The binder covers a patch of loops, helices and a short stretch of strand on a flavodoxin domain-containing protein from Sedimentibacter saalensis. Two lysines and an arginine give this surface positive charge, and hydrophobic side chains lie beside them.

Target sequence: MKTLIVYYSAYRKNTEKIAECMAGQFCGDLVHAKDYNENDVNNYELVGFGSGVYNQKMHPSIFKAIEKSNLQNKNTFVFSTSAVGIKKYNNDAIKLLLDKNAKVVGSFSCRGFFTTKILDIFGGTAKGHPNNVDFQNAEKFAEKIMKEIN

Starting binder: NRIIMELGGMLKEAIAMMSGFYDILIDLYNRGYPEDSPEVMETEDILQSLDLIMISLLRMKEELAQ

The two are predicted to dock like this:
């Protein structure tokens, strides 16, 4: 199953690390949203879209990538990293995918580092995210999708 | 100063509540609650509100430090 993962990750790479972990499981390709070409999806059976969450929204480049792409009947998934790691932040991207007649086969979220200021408040020894459990959950998510699409 | 230190303390409390409610969310999923169950949706709403509180506290702390 040929997989492309389109992601935006600007600062300390929380989303990039999760995207790399998933790409390893899918044996898939990665592209940063700023380098994404709308025709790239034509070569893939499964396309994932993900970013960090800022001010309670995924990055605008993810929505732009979805809007400009032909995703009719394409298998897609959404992922995000945020302070609270909730799937609710994925809902607007999922709605856009459904409006474009894509098949949404999964949604993933986990907690991620925000700023060094949060770590400073905990005295620099706070446990960070993503952690090894988050990476294991990302791998399980990819495995579940691969089994379901088959 | 004192106000900045109090905001830092409130921020630590908000982050602790985030971790507690995140554990509740994970427990709900492990018990088989679907994403659209009232229990999961309410827990996610609480977490989203805590995220806003954290953002606001960080902003206030930065503005008062100027």
């Amino acid at each position: 199953m040929k997989t492309l993962i389109v992601y935006y990750s600007a600062y300390r790479k929380n989303t990039e690390k999760i995207a790399e972990c998933m790409a390893g499981q899918f044996c898939g390709d990665l592209v940063h949203a700023k380098d994404y070409n709308e025709n790239d999806v034509n070569n893939y059976e499964l396309v994932g879209f993900g970013s960090g969450v800022y001010n309670q929204k995924m990055h605008p480049s993810i929505f732009k990538a979805i809007e400009k792409s032909n995703l009719q009947n394409k298998n897609t998934f959404v992922f995000s990293t945020s302070a609270v790691g909730i799937k609710k932040y994925n809902n607007d991207a999922i709605k856009l995918l459904l409006d474009k007649n894509a098949k949404v086969v999964g949604s993933f979220s986990c907690r991620g580092f925000f700023t060094t200021k949060i770590l400073d408040i905990f005295g620099g020894t706070a446990k960070g995210h993503p952690n090894n459990v988050d990476f294991q959950n990302a791998e399980k998510f990819a495995e579940k999708i691969m089994k379901e699409i088959n | 100063n004192r106000i900045i230190m109090e905001l830092g303390g409130m921020l630590k409390e908000a982050i602790a509540m985030m971790s507690g409610f995140y554990d509740i969310l994970i427990d709900l999923y492990n018990r088989g609650y679907p994403e659209d169950s009232p229990e999961v949706m309410e827990t996610e709403d609480i977490l989203q509100s805590l995220d806003l509180i954290m953002i606001s506290l960080l902003r206030m702390k930065e503005e008062l430090a100027q």

The structures and effects discussed here are computed, so they are plausible predictions that no measurement has confirmed.

The binder has 66 residues and meets the target with two helices and a loop. Helix 1 lies against target Val84, Arg111 and Phe122, while helix 2 runs past target Ile86 to Tyr89, Gln56 and Phe114. Each candidate is made from the best design so far, the parent, and compared with it. Mutated positions always belong to the binder.

## Candidate 1: positions 19 and 52

Ser19→Glu with Leu52→Asn leaves predicted binding about the same. On helix 1, a hydrogen bond to target Arg111 becomes a salt bridge. On helix 2, packing against target Gln56 becomes a hydrogen bond. Polar groups must shed water to pair up, which may cancel the benefit. The parent stays.

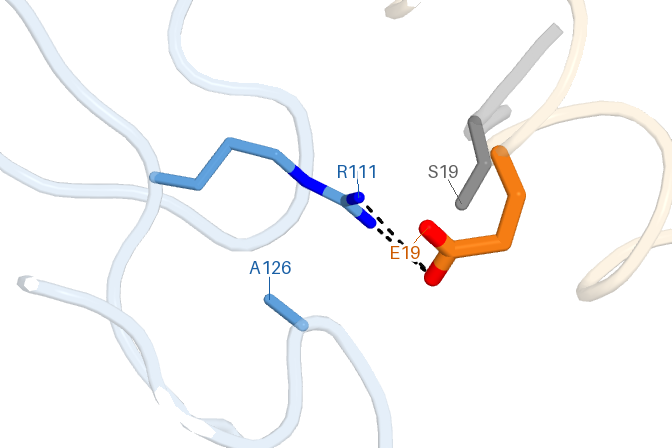
Ser19→Glu beside target Arg111 and Ala126, with the old side chain in gray, the new one in orange and target residues in blue. Each close-up shows one of several predicted models, with close polar atoms joined by dashes; a bond that most other predictions lack is treated as absent in the text.

## Candidate 2: positions 8 and 15

With Gly8→Tyr and Ile15→Arg, both on helix 1, the candidate is predicted to bind worse. Ile15 rests against target Phe122 in the parent. Here the binder sits differently, and neither new side chain holds a lasting contact. Repulsion from target Arg111 may contribute, and both mutations are dropped.

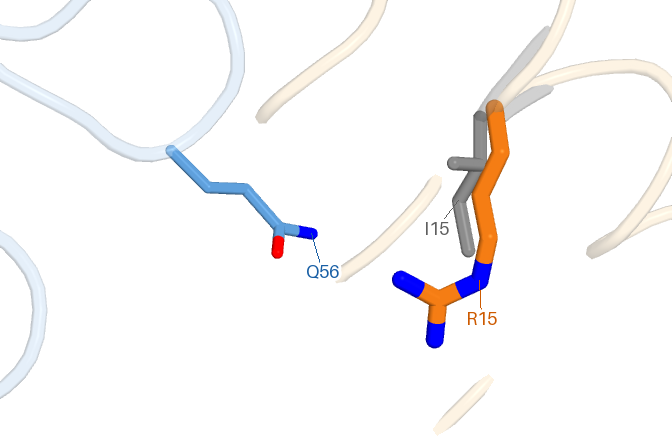
Ile15→Arg with target Gln56, the old binder superimposed on the new pose.

## Candidate 3: positions 47 and 55

Leu47→Ile and Ile55→Asn are predicted to destabilize the complex severely. On the parent's helix 2, Leu47 nestles against target Val84 and Ile86, while Ile55 only grazes target Asn55. The candidate cannot be placed reliably, so its contacts are unknown. Isoleucine branches nearer the backbone than leucine and may fit poorly, but either mutation could be responsible.

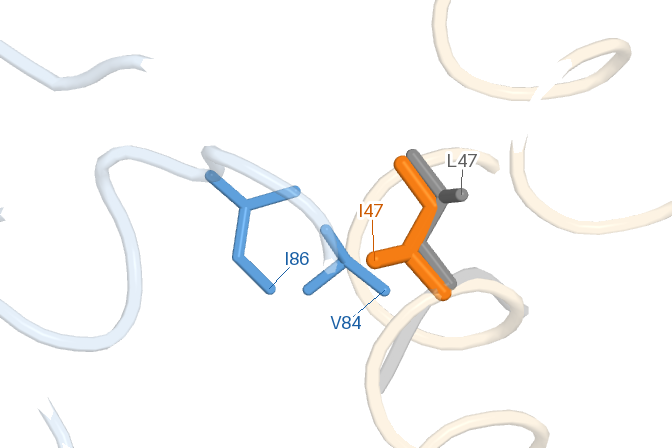
Leu47→Ile with target Val84 and Ile86, the candidate superimposed on the parent's pose.

## Candidate 4: position 18

The predicted effect of Met18→Glu is strongly negative. Methionine reaches from helix 1 to target Val84, whereas with glutamate no dependable binding arrangement emerges. A likely reason is the cost of burying a charge against a hydrophobic side chain.

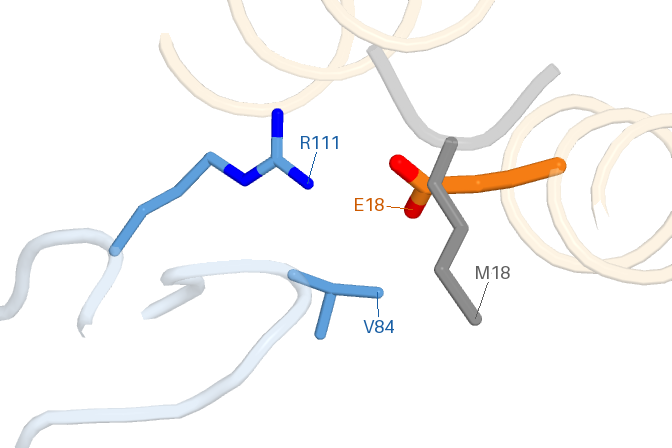
Met18→Glu near target Val84 and Arg111.

## Candidate 5: positions 35 and 52

Glu35→Asp with Leu52→Lys is predicted to bind better, and this candidate becomes the parent. In the binder's loop, the shorter acid keeps the salt bridge to target Lys87. Lys52 lies against target Gln56, as leucine does. The partners are unchanged, so the contacts do not explain the gain.

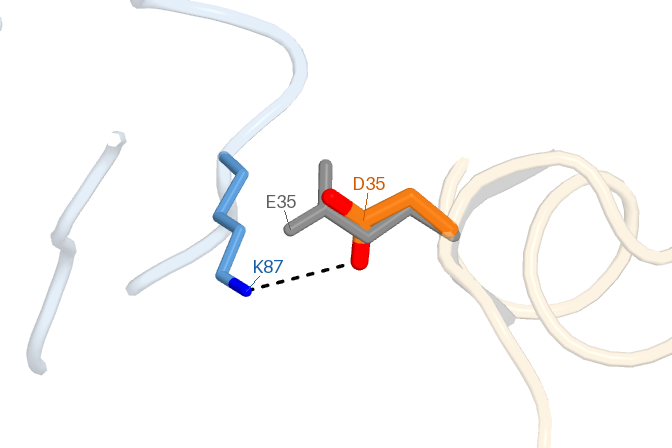
Glu35→Asp beside target Lys87.

## Candidate 6: positions 25 and 55

Leu25→Phe and Ile55→Tyr give a candidate predicted to bind far worse. Position 25 stays at the margin of the interface. Tyr55 replaces glancing contacts with packing against target Tyr54, Asn55 and Phe114, plus a hydrogen bond to that asparagine's backbone. Binder Met54 loses target Ala83, but the contacts hardly account for so large a penalty: touching more need not mean fitting better.

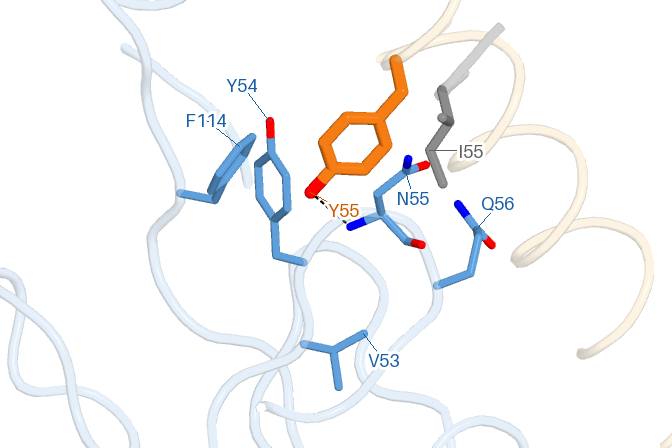
Ile55→Tyr among target Tyr54, Asn55, Gln56 and Phe114.

## Candidate 7: positions 29 and 61

Together, Tyr29→Arg and Lys61→Met are predicted to stabilize the complex, and both are carried forward. Met61 gives helix 2 a contact with target Ile118, where lysine has no steady partner. Arg29 packs more closely than tyrosine against target Lys87, despite their like charges. Binder Leu11 and Ile15 also reach target Leu119. Added hydrophobic packing plausibly helps, though neither mutation is tested alone.

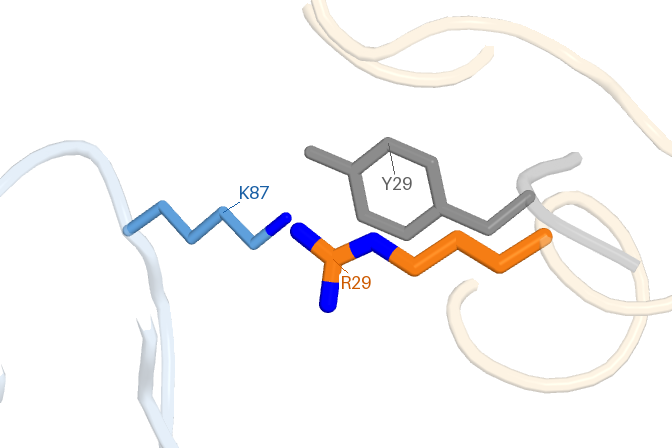
Tyr29→Arg beside target Lys87.

## Candidate 8: position 15

Ile15→Asp has a positive predicted effect and joins the parent. Isoleucine lies against target Leu119, Phe122 and Thr125. Aspartate keeps the threonine contact, forms a salt bridge with target Arg111 and accepts a backbone hydrogen bond from target Ala126. Nearby, binder Tyr22 gains a hydrogen bond to the arginine's backbone, while binder Ser19 loses its bond to that residue. A charge probably succeeds here because partners are in place to replace the water it sheds.

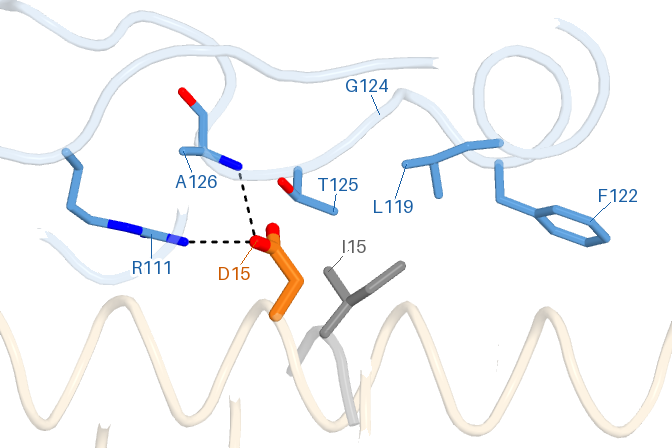
Ile15→Asp among target Arg111, Leu119, Phe122, Thr125 and Ala126.

## Candidate 9: position 26

Ile26→Asn is predicted to be roughly neutral, so the parent is retained. Either side chain merely brushes target Asn137, suggesting that this helix 1 position is too peripheral for its polarity to matter much.

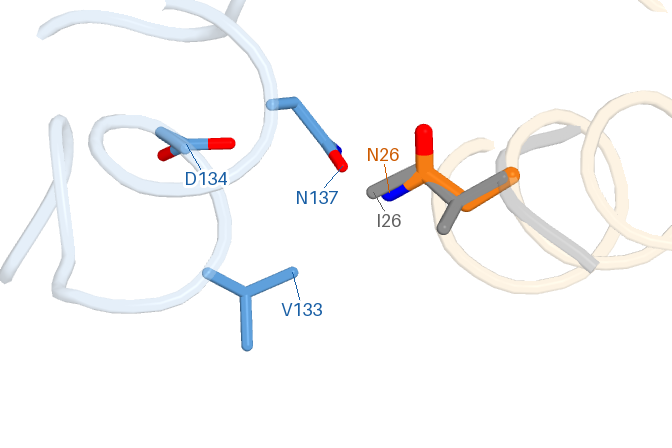
Ile26→Asn near target Val133, Asp134 and Asn137.

## Candidate 10: positions 8 and 15

Gly8→Ala with Asp15→Tyr is predicted to bind much worse. Position 8 still only skims target Phe122. Tyrosine keeps the contact with target Thr125 but gives up the salt bridge to target Arg111 and the hydrogen bond to target Ala126. Those losses are the likelier cause, although alanine may share the blame.

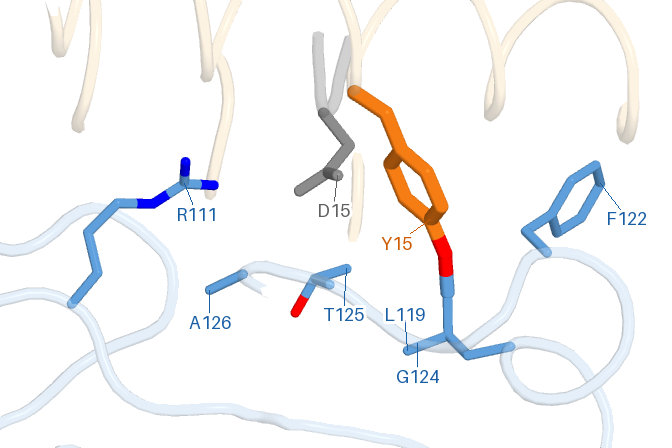
Asp15→Tyr among target Arg111, Thr125 and Ala126.

## Candidate 11: positions 11 and 18

For Leu11→His with Met18→Ala, the predicted effect is positive, and both are kept. Histidine preserves the packing against target Leu119. Alanine, unlike methionine, scarcely reaches target Val84, and elsewhere binder Leu58 gains target Phe114. A smaller residue at 18 may let the helices settle more comfortably, but the two contributions cannot be separated.

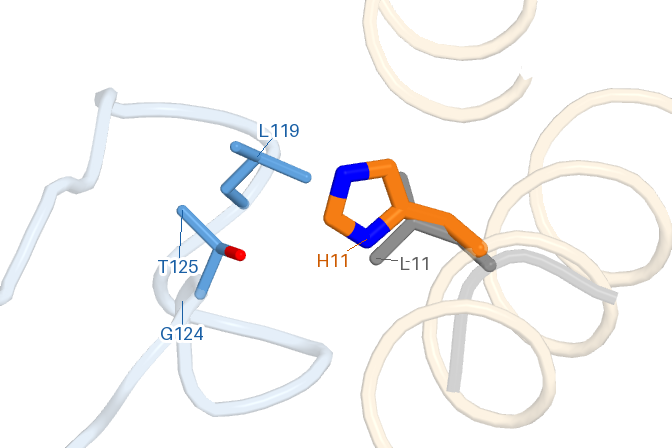
Leu11→His near target Leu119, Gly124 and Thr125.

## Candidate 12: positions 44 and 55

Glu44→Tyr and Ile55→Thr are predicted to destabilize the complex. From helix 2, Glu44 hydrogen-bonds to the backbone of target Lys87 and Lys88. Tyrosine packs there without those bonds, and Thr55 retreats from target Gln56. Binder Arg29, Asp35 and Gln48 also lose packing against the lysines, which suggests that the glutamate helps anchor this region.

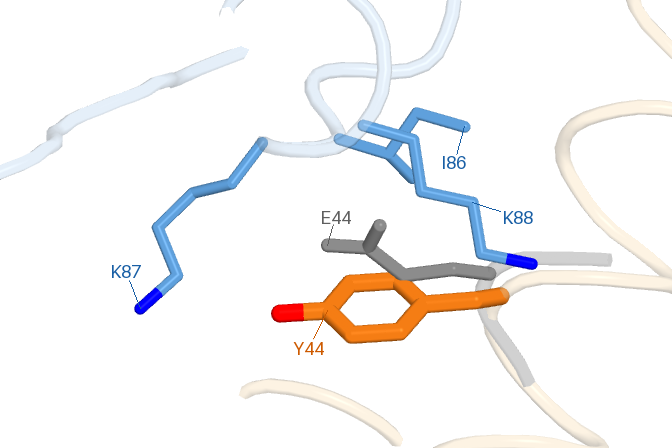
Glu44→Tyr beside target Ile86, Lys87 and Lys88.

## Candidate 13: positions 8 and 22

Combining Gly8→Tyr with Tyr22→Ile has a large negative predicted effect. Tyr22 on helix 1 spans target Gly85, Cys110, Arg111, His129 and Asp134, hydrogen-bonding to the aspartate and the arginine's backbone. Isoleucine, lacking both ring and hydroxyl, simply leans on target Val84 and Arg111. Binder Asp15 also loses its hold on target Thr125 and Ala126. New packing between Tyr8 and target Phe122 apparently cannot compensate.

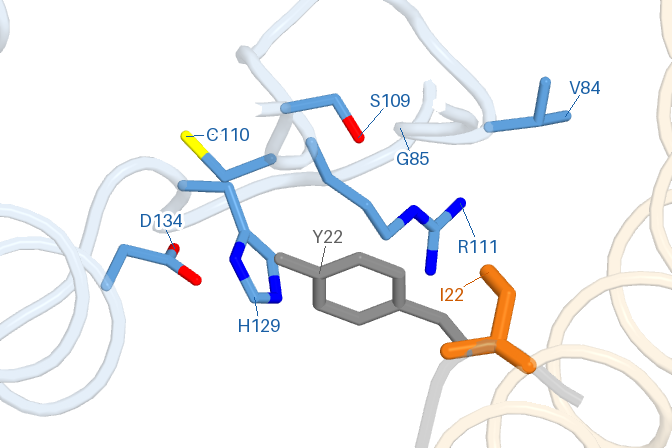
Tyr22→Ile among target Val84, Gly85, Cys110, Arg111, His129 and Asp134.

## Candidate 14: positions 52 and 65

Lys52→Arg with Ala65→Leu makes little difference to predicted binding. Arginine loosens the contact with target Gln56, while leucine, near the end of helix 2, makes fuller contact with target Ile118. The changes may offset each other, or both may be minor. Neither is kept.

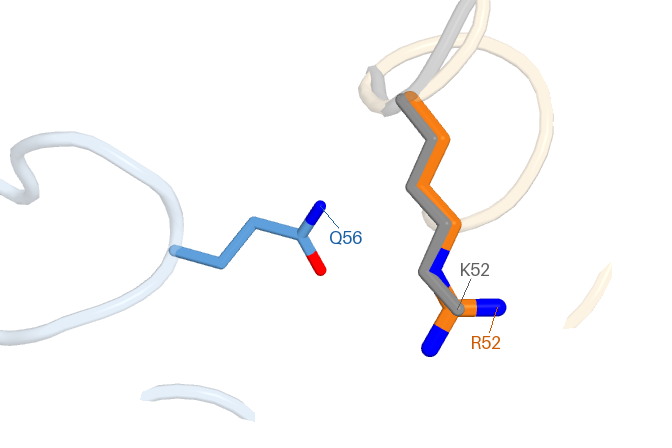
Lys52→Arg beside target Gln56.

## Candidate 15: positions 15 and 35

With Asp15→Leu and Asp35→Glu, the design is predicted to bind far worse. Glu35 still pairs with target Lys87. Leu15 touches target Thr125 but cannot reproduce aspartate's bonds to target Arg111 and Ala126, and binder Tyr22 loses its hydrogen bond to target Asp134. Alongside candidate 13, this suggests that Asp15 and Tyr22 help position each other.

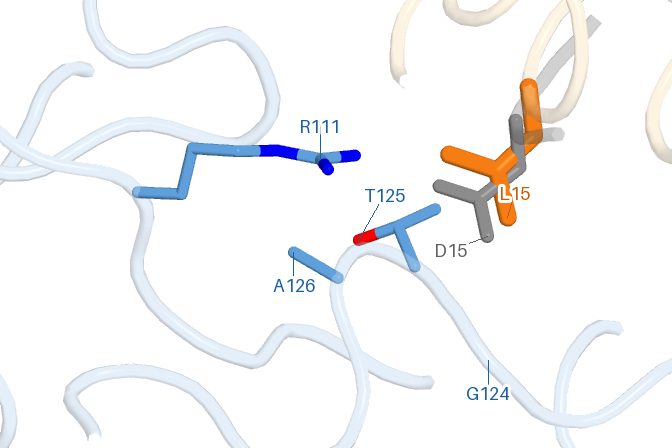
Asp15→Leu among target Arg111, Thr125 and Ala126.

## Candidate 16: positions 30 and 59

The predicted effect of Asn30→Glu with Arg59→His is neutral, and the parent stands. The original residues only graze target Asn137 and Asn55, respectively, and their replacements find no stable partner. Such faint contacts appear dispensable.

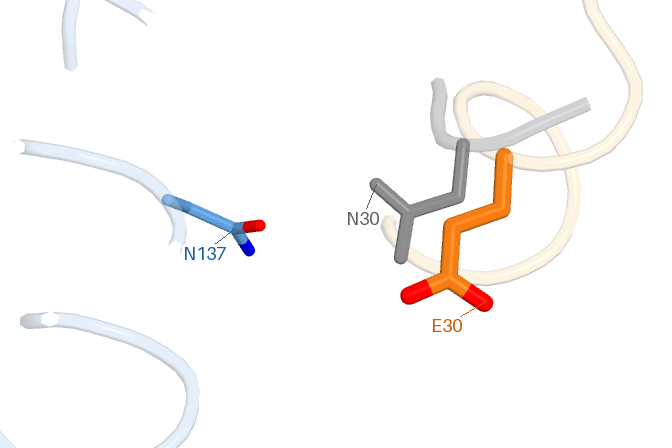
Asn30→Glu near target Asn137.

## Candidate 17: position 18

Ala18→Gln is predicted to destabilize the complex greatly. Where alanine is barely in contact, glutamine presses against target Val84 and hydrogen-bonds to target Arg111. However, binder Leu47 loses its own contact with that valine. Since methionine is tolerated in earlier parents and glutamate is not, the trouble is probably a long polar side chain in a confined space, rather than size alone.

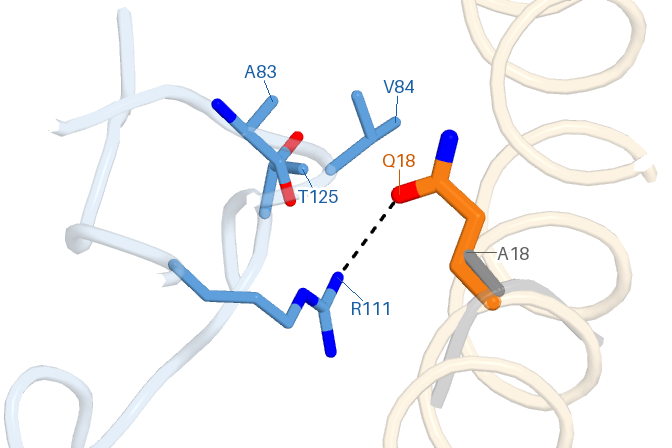
Ala18→Gln among target Ala83, Val84, Arg111 and Thr125.

## Candidate 18: position 11

After His11→Tyr, predicted binding is essentially unchanged, so histidine stays. Tyrosine retains target Leu119 and adds packing and a hydrogen bond with target Thr125, while binder Lys52 loses target Gln56. The new bond may do little more than replace one to water.

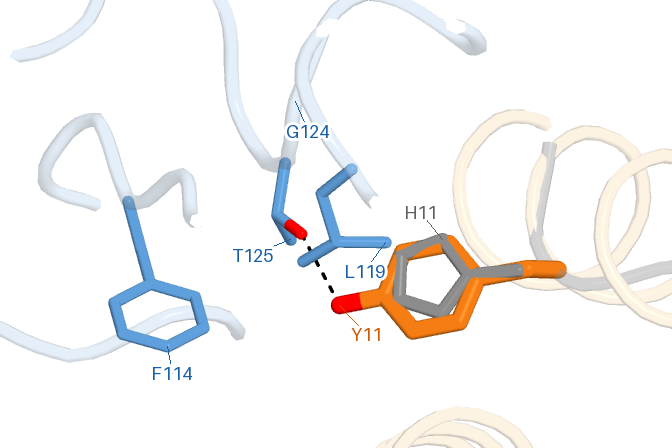
His11→Tyr near target Phe114, Leu119 and Thr125.

## Candidate 19: positions 11 and 29

His11→Tyr with Arg29→Gln is predicted to bind about as well as the parent, which remains in place. Tyrosine again bonds to target Thr125. Glutamine removes the like charge beside target Lys87 but also most of the packing there, possibly an even trade.

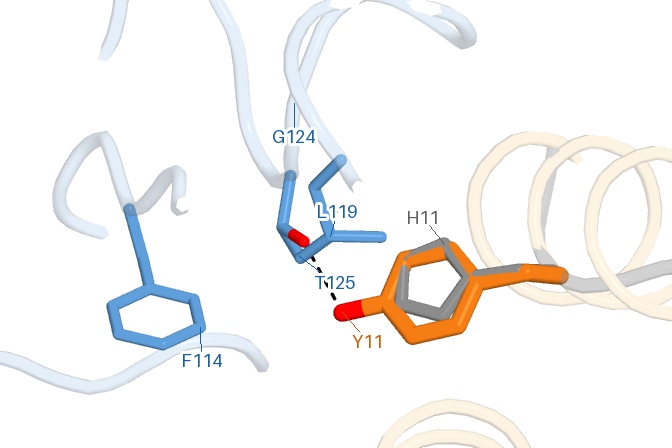
His11→Tyr in the double mutant, near target Leu119 and Thr125.

## What the target wants

The best design overall is candidate 11, which is predicted to bind far better than the start. It carries Leu11→His, Ile15→Asp, Met18→Ala, Tyr29→Arg, Glu35→Asp, Leu52→Lys and Lys61→Met.

Final binder: NRIIMELGGMHKEADAMASGFYDILIDLRNRGYPDDSPEVMETEDILQSLDKIMISLLRMMEELAQ

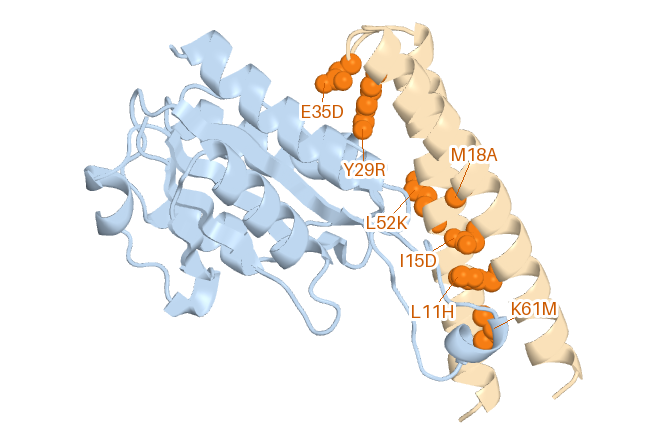
The final complex, with the target in pale blue, the binder in pale orange and side chains that differ from the start as orange spheres.

On helix 1, the predictions favor aspartate at 15, paired with target Arg111 and the backbone of target Ala126, and tyrosine at 22, reaching target Asp134. Alanine suits position 18, and either histidine or tyrosine serves at 11.

Around target Lys87 and Lys88, the favored design places acids at 35, 44 and 45, with binder Gln48 and Asp51 adding hydrogen bonds nearby, although the last three positions are never varied. Hydrophobic residues cover the nonpolar patches: binder Leu47 meets target Val84 and Ile86, while binder Leu58 and Met61 cover target Phe114, Ile118, Leu119 and Phe122.

The predictions disfavor long polar side chains at 18. On the evidence of paired mutations, they also argue against replacing Asp15, Tyr22, Glu44, Leu47 or Ile55 in the binder. Peripheral positions such as 26, 30 and 59 are more forgiving, and extra contacts are a poor trade when they disturb the central ones.